# Fitting a minibinder to SdhE

How can a small helical protein cover a surface that mixes greasy leucine and aromatic rings with histidines, serines and acids? It has to bury hydrocarbon without leaving polar groups stranded. That is the problem posed by this site on FAD assembly factor SdhE, from Anaplasmataceae. All structures and binding outcomes here are computer predictions, not measurements.

Target sequence: MNELLVKRKKLLYRSLHRGCKEMDIILGNFASHYIHLLSSEDIDKYETIVSTNDHQLYKYIIGQDPIPQYLDNSIMKNIISFNESLVRSKLLA

Starting binder: SKEEEEDLYNLNEASFRIFEALFENPSKEAKKKALKKFEKLAKKAKPKGLAEIFLELFRRFAKEQ

The two are predicted to dock like this:
């Protein structure tokens, strides 16, 4: 039984099925590209982020609100960079 | 750009194939070979921001596996 594989699949599903369109796009695309590469440590960081309310999370990602300490990790930085790069390259639909 | 879209597609395909291969045959030798191959692809790819995220994540993944 591969608990990490199951956790990745669940997190991908949660990333694709958010409560708002903006977060569907950001987290859905991030997870579609990277979920298979997240180490166990990175998975824990991502799970904490995905478990955050969409309204608050969006504000953190676009820089409208400061990122609280419990979300201030390398994966959050990767998501922010991903969103900026995706918008710049016009890959965001 | 078209070139950037192709590069990202190739990185994503390579990372997925490497992940599947390592899942089915997780040896130290396979991990080392996969990391080296992926690093070569990522260093050439654009946009650099997305490619750097692939590298950062893959290095931690390979180290743990």
């Amino acid at each position: 039984m591969n608990e990490l594989l199951v956790k990745r699949k669940k997190l991908l599903y949660r990333s694709l099925h958010r409560g708002c369109k903006e977060m569907d796009i950001i987290l859905g695309n991030f997870a579609s590209h990277y979920i298979h590469l997240l180490s166990s440590e990175d998975i824990d960081k991502y799970e904490t982020i995905v478990s955050t309310n969409d309204h608050q999370l969006y504000k953190y990602i676009i820089g409208q609100d400061p990122i609280p300490q419990y979300l201030d990790n390398s994966i959050m930085k990767n998501i922010i960079s991903f969103n900026e790069s995706l918008v710049r390259s016009k890959l965001l639909a | 750009s078209k070139e950037e879209e192709e590069d990202l597609y190739n990185l994503n395909e390579a990372s997925f194939r490497i992940f599947e291969a390592l899942f089915e045959n997780p040896s130290k030798e396979a991990k080392k070979k996969a990391l080296k191959k992926f690093e070569k692809l990522a260093k050439k790819a654009k946009p650099k921001g997305l490619a750097e995220i692939f590298l950062e994540l893959f290095r931690r993944f390979a180290k743990e596996q």

Every substitution is in the binder, and each mutant is compared with the parent sequence, the best design so far.

## Alanine in place of Leu8, valine in place of Ile53, isoleucine in place of Arg60

Q: On helix 3, Ile53 contacts target Tyr34, Asn78, Ser81 and Phe82, and Arg60 pairs with target Asp42. Helix 1's Leu8 has no steady partner. What does replacing them do?

A: Predicted affinity decreases, and no reliable binding arrangement emerges. Losing the salt bridge may contribute.

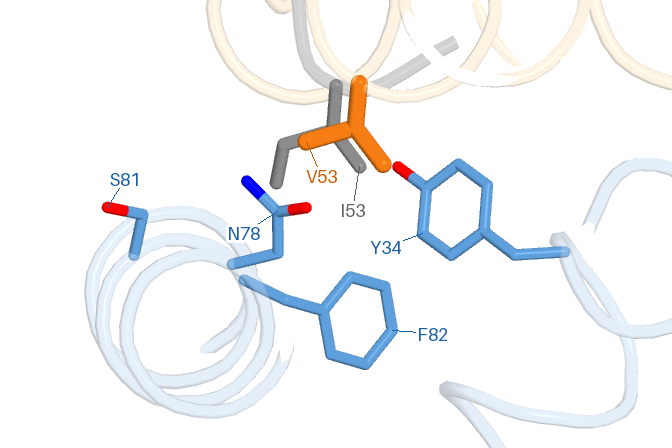
Valine (orange) in place of Ile53 (gray), overlaid on the parent's pose near target Tyr34 and Phe82 (blue). In every panel, a dashed line is a polar contact in that particular model; some don't hold up in repeat predictions, and the text doesn't count them.

## Methionine in place of Lys46

Q: Lys46 sits in a loop without lasting target contact. Does it matter?

A: Methionine is predicted to weaken binding, leaving the binder's placement uncertain. The contacts do not explain why.

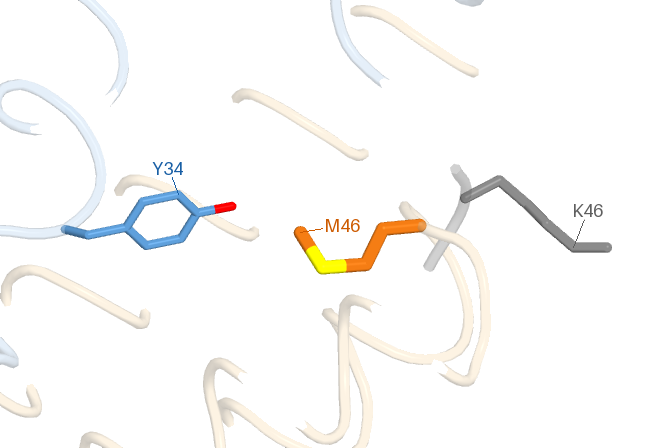
Methionine in place of Lys46, overlaid near target Tyr34.

## Tyrosine in place of Pro47, serine in place of Leu50, tyrosine in place of Arg60

Q: Loop residue Pro47 grazes target Ser89, helix 3's Leu50 lies against target Phe82 and Ser85, and Arg60 holds the salt bridge. How does this mutant fare?

A: It is expected to reduce affinity, with no dependable docking. Lost packing or charge pairing could be responsible.

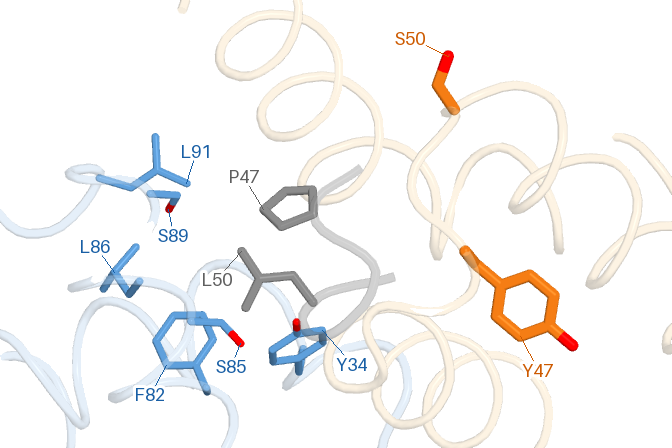
Serine in place of Leu50 and tyrosine in place of Pro47, overlaid near target Phe82 and Ser89.

## Isoleucine in place of Phe19

Q: Helix 1's Phe19 makes no consistent target contact. What does a branched chain do here?

A: Predicted affinity increases, and the substitution is kept. Ile19 rests on target His36 and Leu37, perhaps fitting where the flat ring cannot.

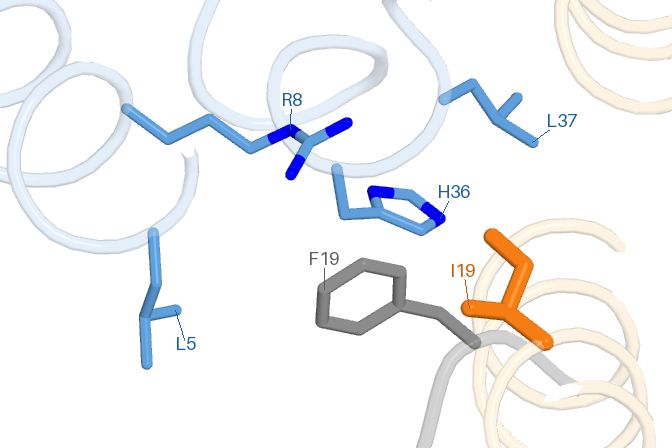
Isoleucine in place of Phe19, near target His36 and Leu37.

## Glutamate in place of Leu8, histidine in place of Phe16, serine in place of Ile19

Q: Leu8 now touches target Leu91, while Phe16 and Ile19 meet target His36. What if helix 1 becomes more polar?

A: This is predicted to destabilize the complex. Glu8 and Ser19 hydrogen-bond to target His33 and the His36 backbone, respectively, which may not repay the lost hydrophobic contacts.

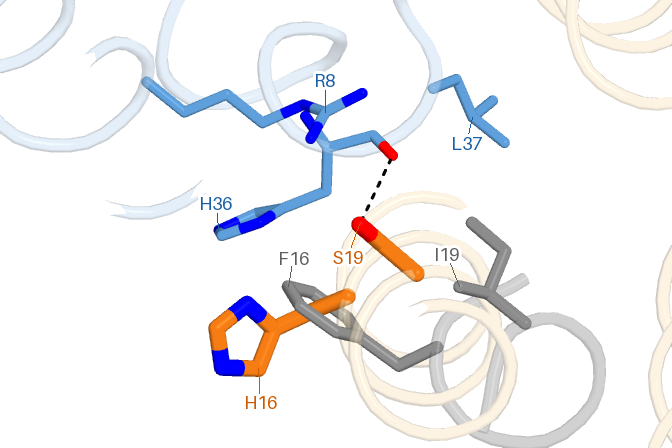
Serine in place of Ile19 and histidine in place of Phe16, near target His36 and Leu37.

## Tyrosine in place of Asn12, tryptophan in place of Phe61

Q: Helix 1's Asn12 brushes target His33 and His36, and helix 3's Phe61 contacts target Leu37. What comes of added bulk?

A: The pair is expected to enhance affinity and carries forward. Tyr12 lies against both histidines, and Trp61 spans target Leu37 and Ser39. Either may help by covering more surface.

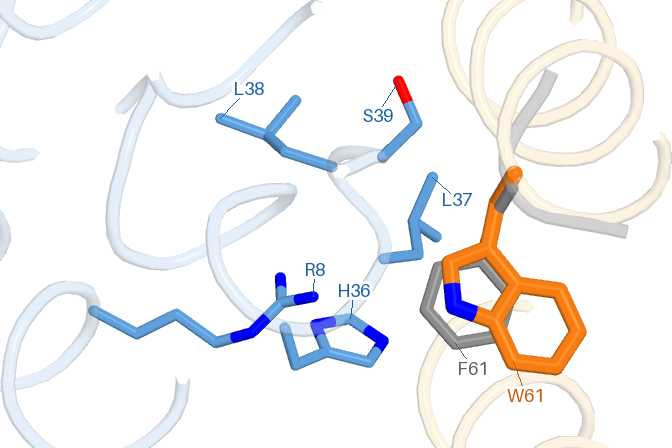
Tryptophan in place of Phe61, near target Leu37 and Ser39.

## Alanine in place of Ser15, arginine in place of Phe16, tryptophan in place of Phe54

Q: Ser15 hydrogen-bonds to target His36, which Phe16 also touches. Helix 3's Phe54 meets target Tyr34 and Leu37. What happens when all three change?

A: Predicted affinity decreases sharply, without a credible complex. A missing hydroxyl or a crowded tryptophan might explain it.

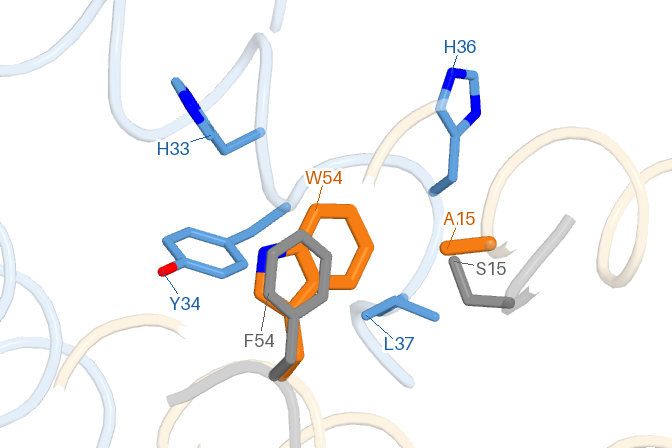
Tryptophan in place of Phe54 and alanine in place of Ser15, near target Tyr34 and His36.

## Lysine in place of Phe23, methionine in place of Lys46, phenylalanine in place of Leu50

Q: Helix 1's Phe23 and the loop's Lys46 lack steady partners, while Leu50 contacts target Phe82 and Ser85. What is the combined effect?

A: The trio is predicted to strengthen binding greatly and is retained. Phe50 additionally reaches target His33 and Leu86, Met46 skims that histidine, and Lys23 stays unengaged. The ring's wider coverage plausibly helps, though it is not tested alone.

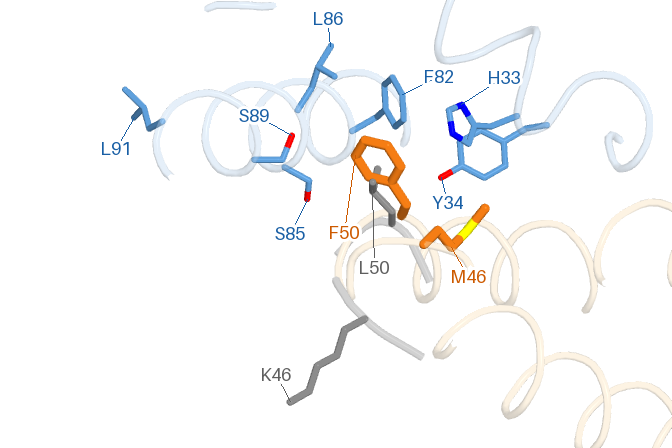
Phenylalanine in place of Leu50 and methionine in place of Lys46, near target His33, Phe82 and Leu86.

## Threonine in place of Ser15, valine in place of Ile19, alanine in place of Glu56

Q: Ser15 and helix 3's Glu56 hydrogen-bond to target His36 and Asn78, respectively. Ile19 now only grazes the target. How do the replacements compare?

A: They are expected to reduce affinity substantially. Thr15 merely brushes target Leu37, and the others make no steady contact. Losing both hydrogen bonds probably contributes.

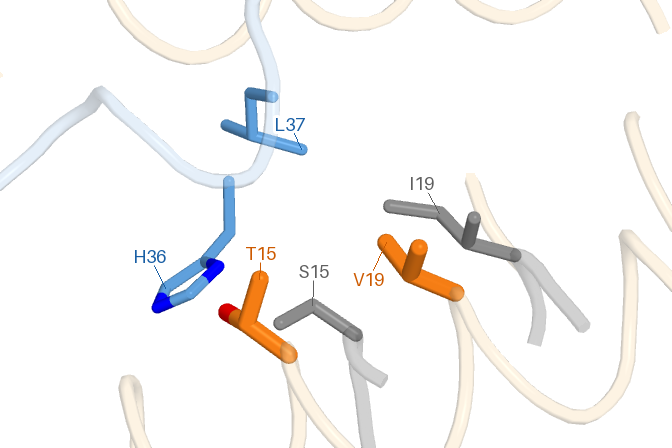
Threonine in place of Ser15 and valine in place of Ile19, near target His36 and Leu37.

## Threonine in place of Ser15, tyrosine in place of Leu57, lysine in place of Glu64

Q: Ser15 bonds to target His36. On helix 3, Leu57 nestles against target Tyr34, Leu37 and Leu38, and Glu64 hydrogen-bonds to target Ser39, Ser40 and Glu41. What follows?

A: The mutant is predicted to destabilize the complex severely, and its geometry is unresolved. Crowding is possible, and lysine cannot accept hydrogen bonds as glutamate's side chain does.

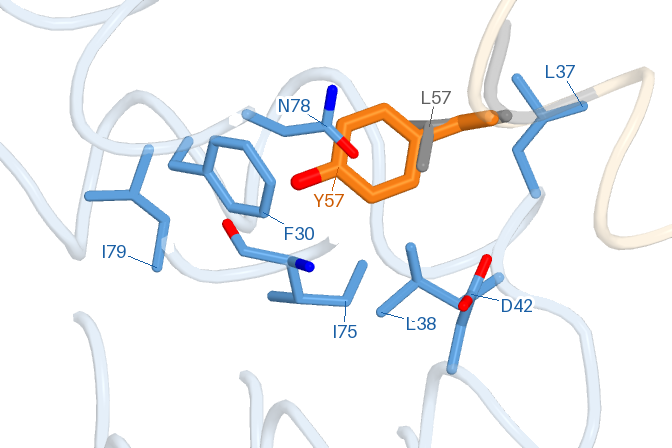
Tyrosine in place of Leu57, overlaid near target Leu37 and Leu38.

## Methionine in place of Ile19, glutamine in place of Phe50, lysine in place of Arg59

Q: Ile19 skims target His36 and Leu37, Phe50 covers target His33, Phe82, Ser85 and Leu86, and helix 3's Arg59 has no regular partner. What does this exchange bring?

A: Predicted affinity increases, making this the parent sequence. Met19 settles onto target His36 and Leu37, Gln50 hydrogen-bonds to target His33 and Ser85, and Lys59 remains unengaged. Longer reach, polar pairing or both may help.

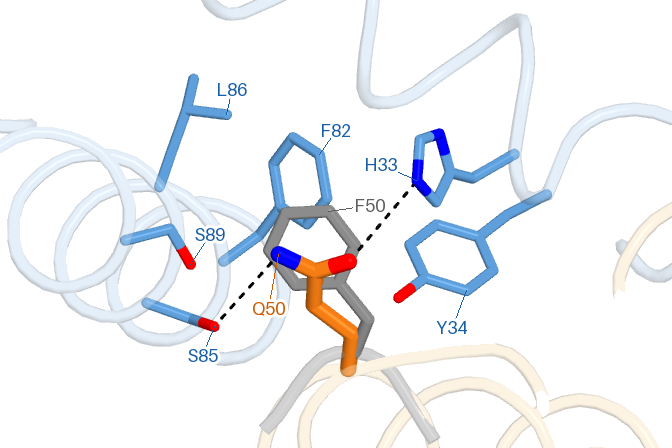
Glutamine in place of Phe50, near target His33, Phe82 and Ser85.

## Arginine in place of Phe16, glutamine in place of Leu57

Q: Phe16 touches target His36, and Leu57 meets target Tyr34, Leu37 and Leu38. How do polar replacements fare?

A: They are predicted to weaken binding markedly. Arg16 finds no steady partner, and Gln57 hydrogen-bonds to target Asp42 and Asn78 but leaves Tyr34. Binder Glu56 and Arg60 lose their bonds to that asparagine, suggesting competition.

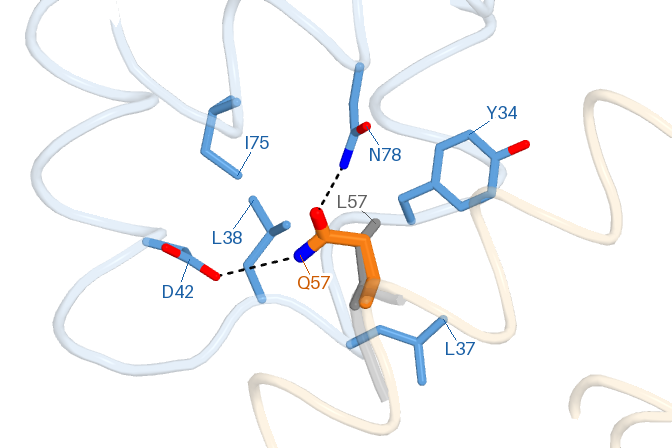
Glutamine in place of Leu57, near target Tyr34, Asp42 and Asn78.

## Glutamate in place of Lys2, histidine in place of Phe16, glutamine in place of Met19

Q: On helix 1, Lys2 lacks steady contact, while Phe16 and Met19 share target His36. Does changing them matter?

A: Predicted affinity is essentially unchanged, so the parent sequence stays. His16 disengages, but Gln19 hydrogen-bonds to the target His36 backbone, possibly compensating.

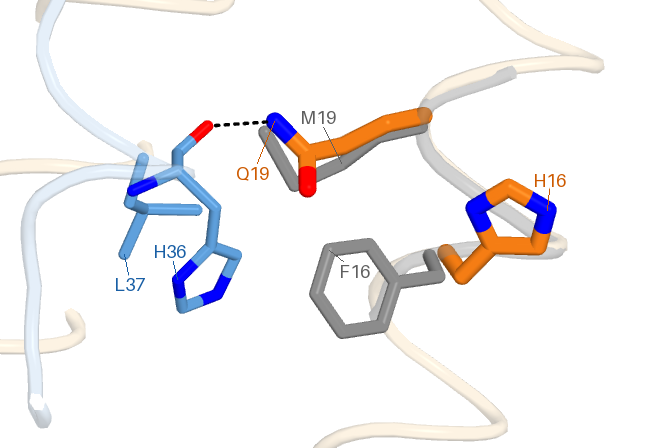
Glutamine in place of Met19 and histidine in place of Phe16, near target His36 and Leu37.

## Tyrosine in place of Ser15

Q: Ser15 hydrogen-bonds to target His36. What if its hydroxyl sits on a ring?

A: Tyrosine is expected to reduce affinity. It contacts target His36 and Leu37 without the hydrogen bond, and binder Tyr12 and Met19 lose histidine packing, which suggests crowding.

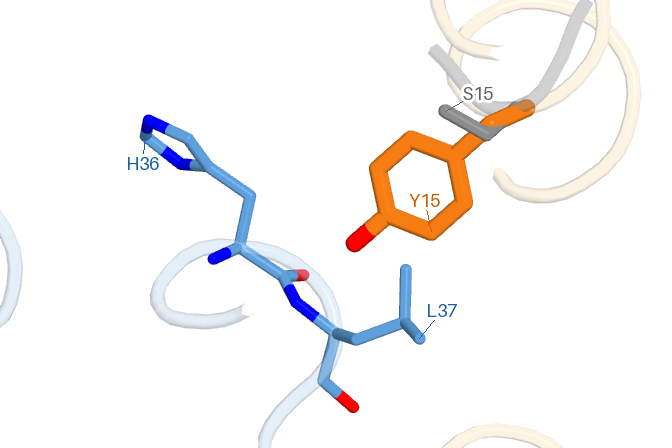
Tyrosine in place of Ser15, near target His36 and Leu37.

## Glutamine in place of Tyr12, tryptophan in place of Ile53, isoleucine in place of Phe54

Q: Tyr12 covers target His33 and His36, while Ile53 and Phe54 share target Tyr34. What does redistributing the rings do?

A: Predicted affinity decreases steeply, with no trustworthy arrangement. A poorer shape match on either helix could be the cause.

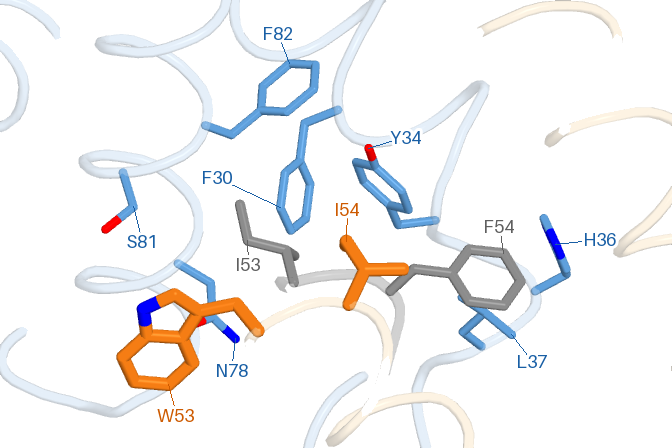
Tryptophan in place of Ile53 and isoleucine in place of Phe54, near target Tyr34 and Phe82.

## Leucine in place of Tyr12, asparagine in place of Leu57

Q: Tyr12 also hydrogen-bonds to the target His33 backbone, and Leu57 sits against target Tyr34, Leu37 and Leu38. How does this pair perform?

A: It is predicted to weaken binding greatly, and no clear docking emerges. The lost hydrogen bond or an amide among leucines may be costly.

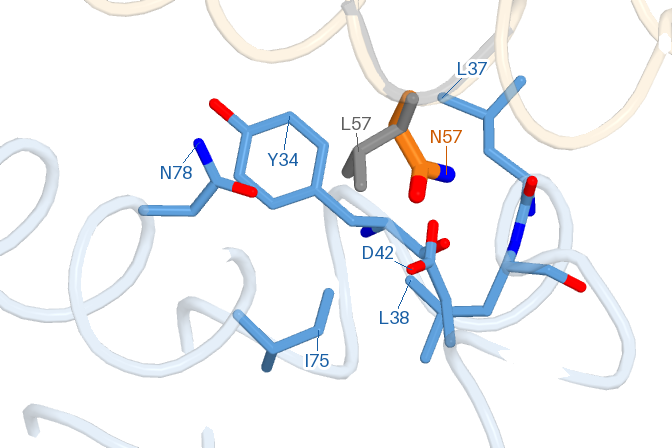
Asparagine in place of Leu57, overlaid near target Tyr34, Leu37 and Leu38.

## What SdhE wants from a binder

The best design is the mutant that adds Met19, Gln50 and Lys59 to the retained Tyr12, Lys23, Met46 and Trp61. Its interface is confidently modelled, and its predicted binding is far stronger than the start's.

Final binder: SKEEEEDLYNLYEASFRIMEALKENPSKEAKKKALKKFEKLAKKAMPKGQAEIFLELFKRWAKEQ

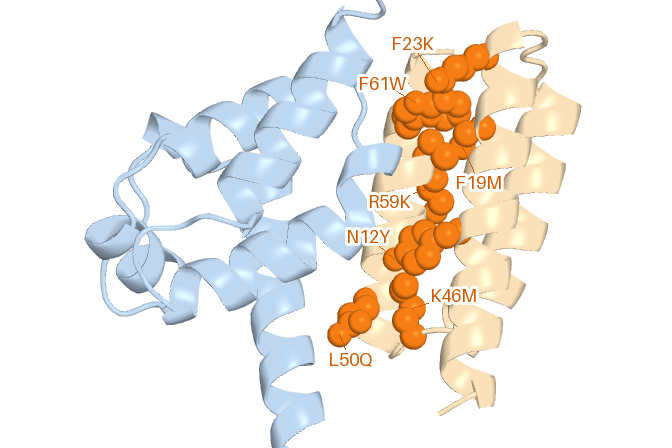
The final complex, with the target pale blue, the binder pale orange and side chains that differ from the start as orange spheres.

On binder helix 3, the predictions favor hydrophobic Ile53, Phe54, Leu57 and Trp61 over the patch around target Tyr34 and Leu37. They favor polar partners around it: Glu56 for target Asn78, Arg60 for target Asp42, and Glu64 for target Ser39 and Ser40. Binder position 50 suits glutamine or phenylalanine, both long enough to reach target His33.

On helix 1, they favor aromatic Tyr12, small hydrogen-bonding Ser15, and a flexible chain such as methionine at position 19, all gathered around target His36. They disfavor bulk at position 15, polar replacements for Leu57, and reshaping Ile53 or Phe54, although only the first of these rests on a single substitution.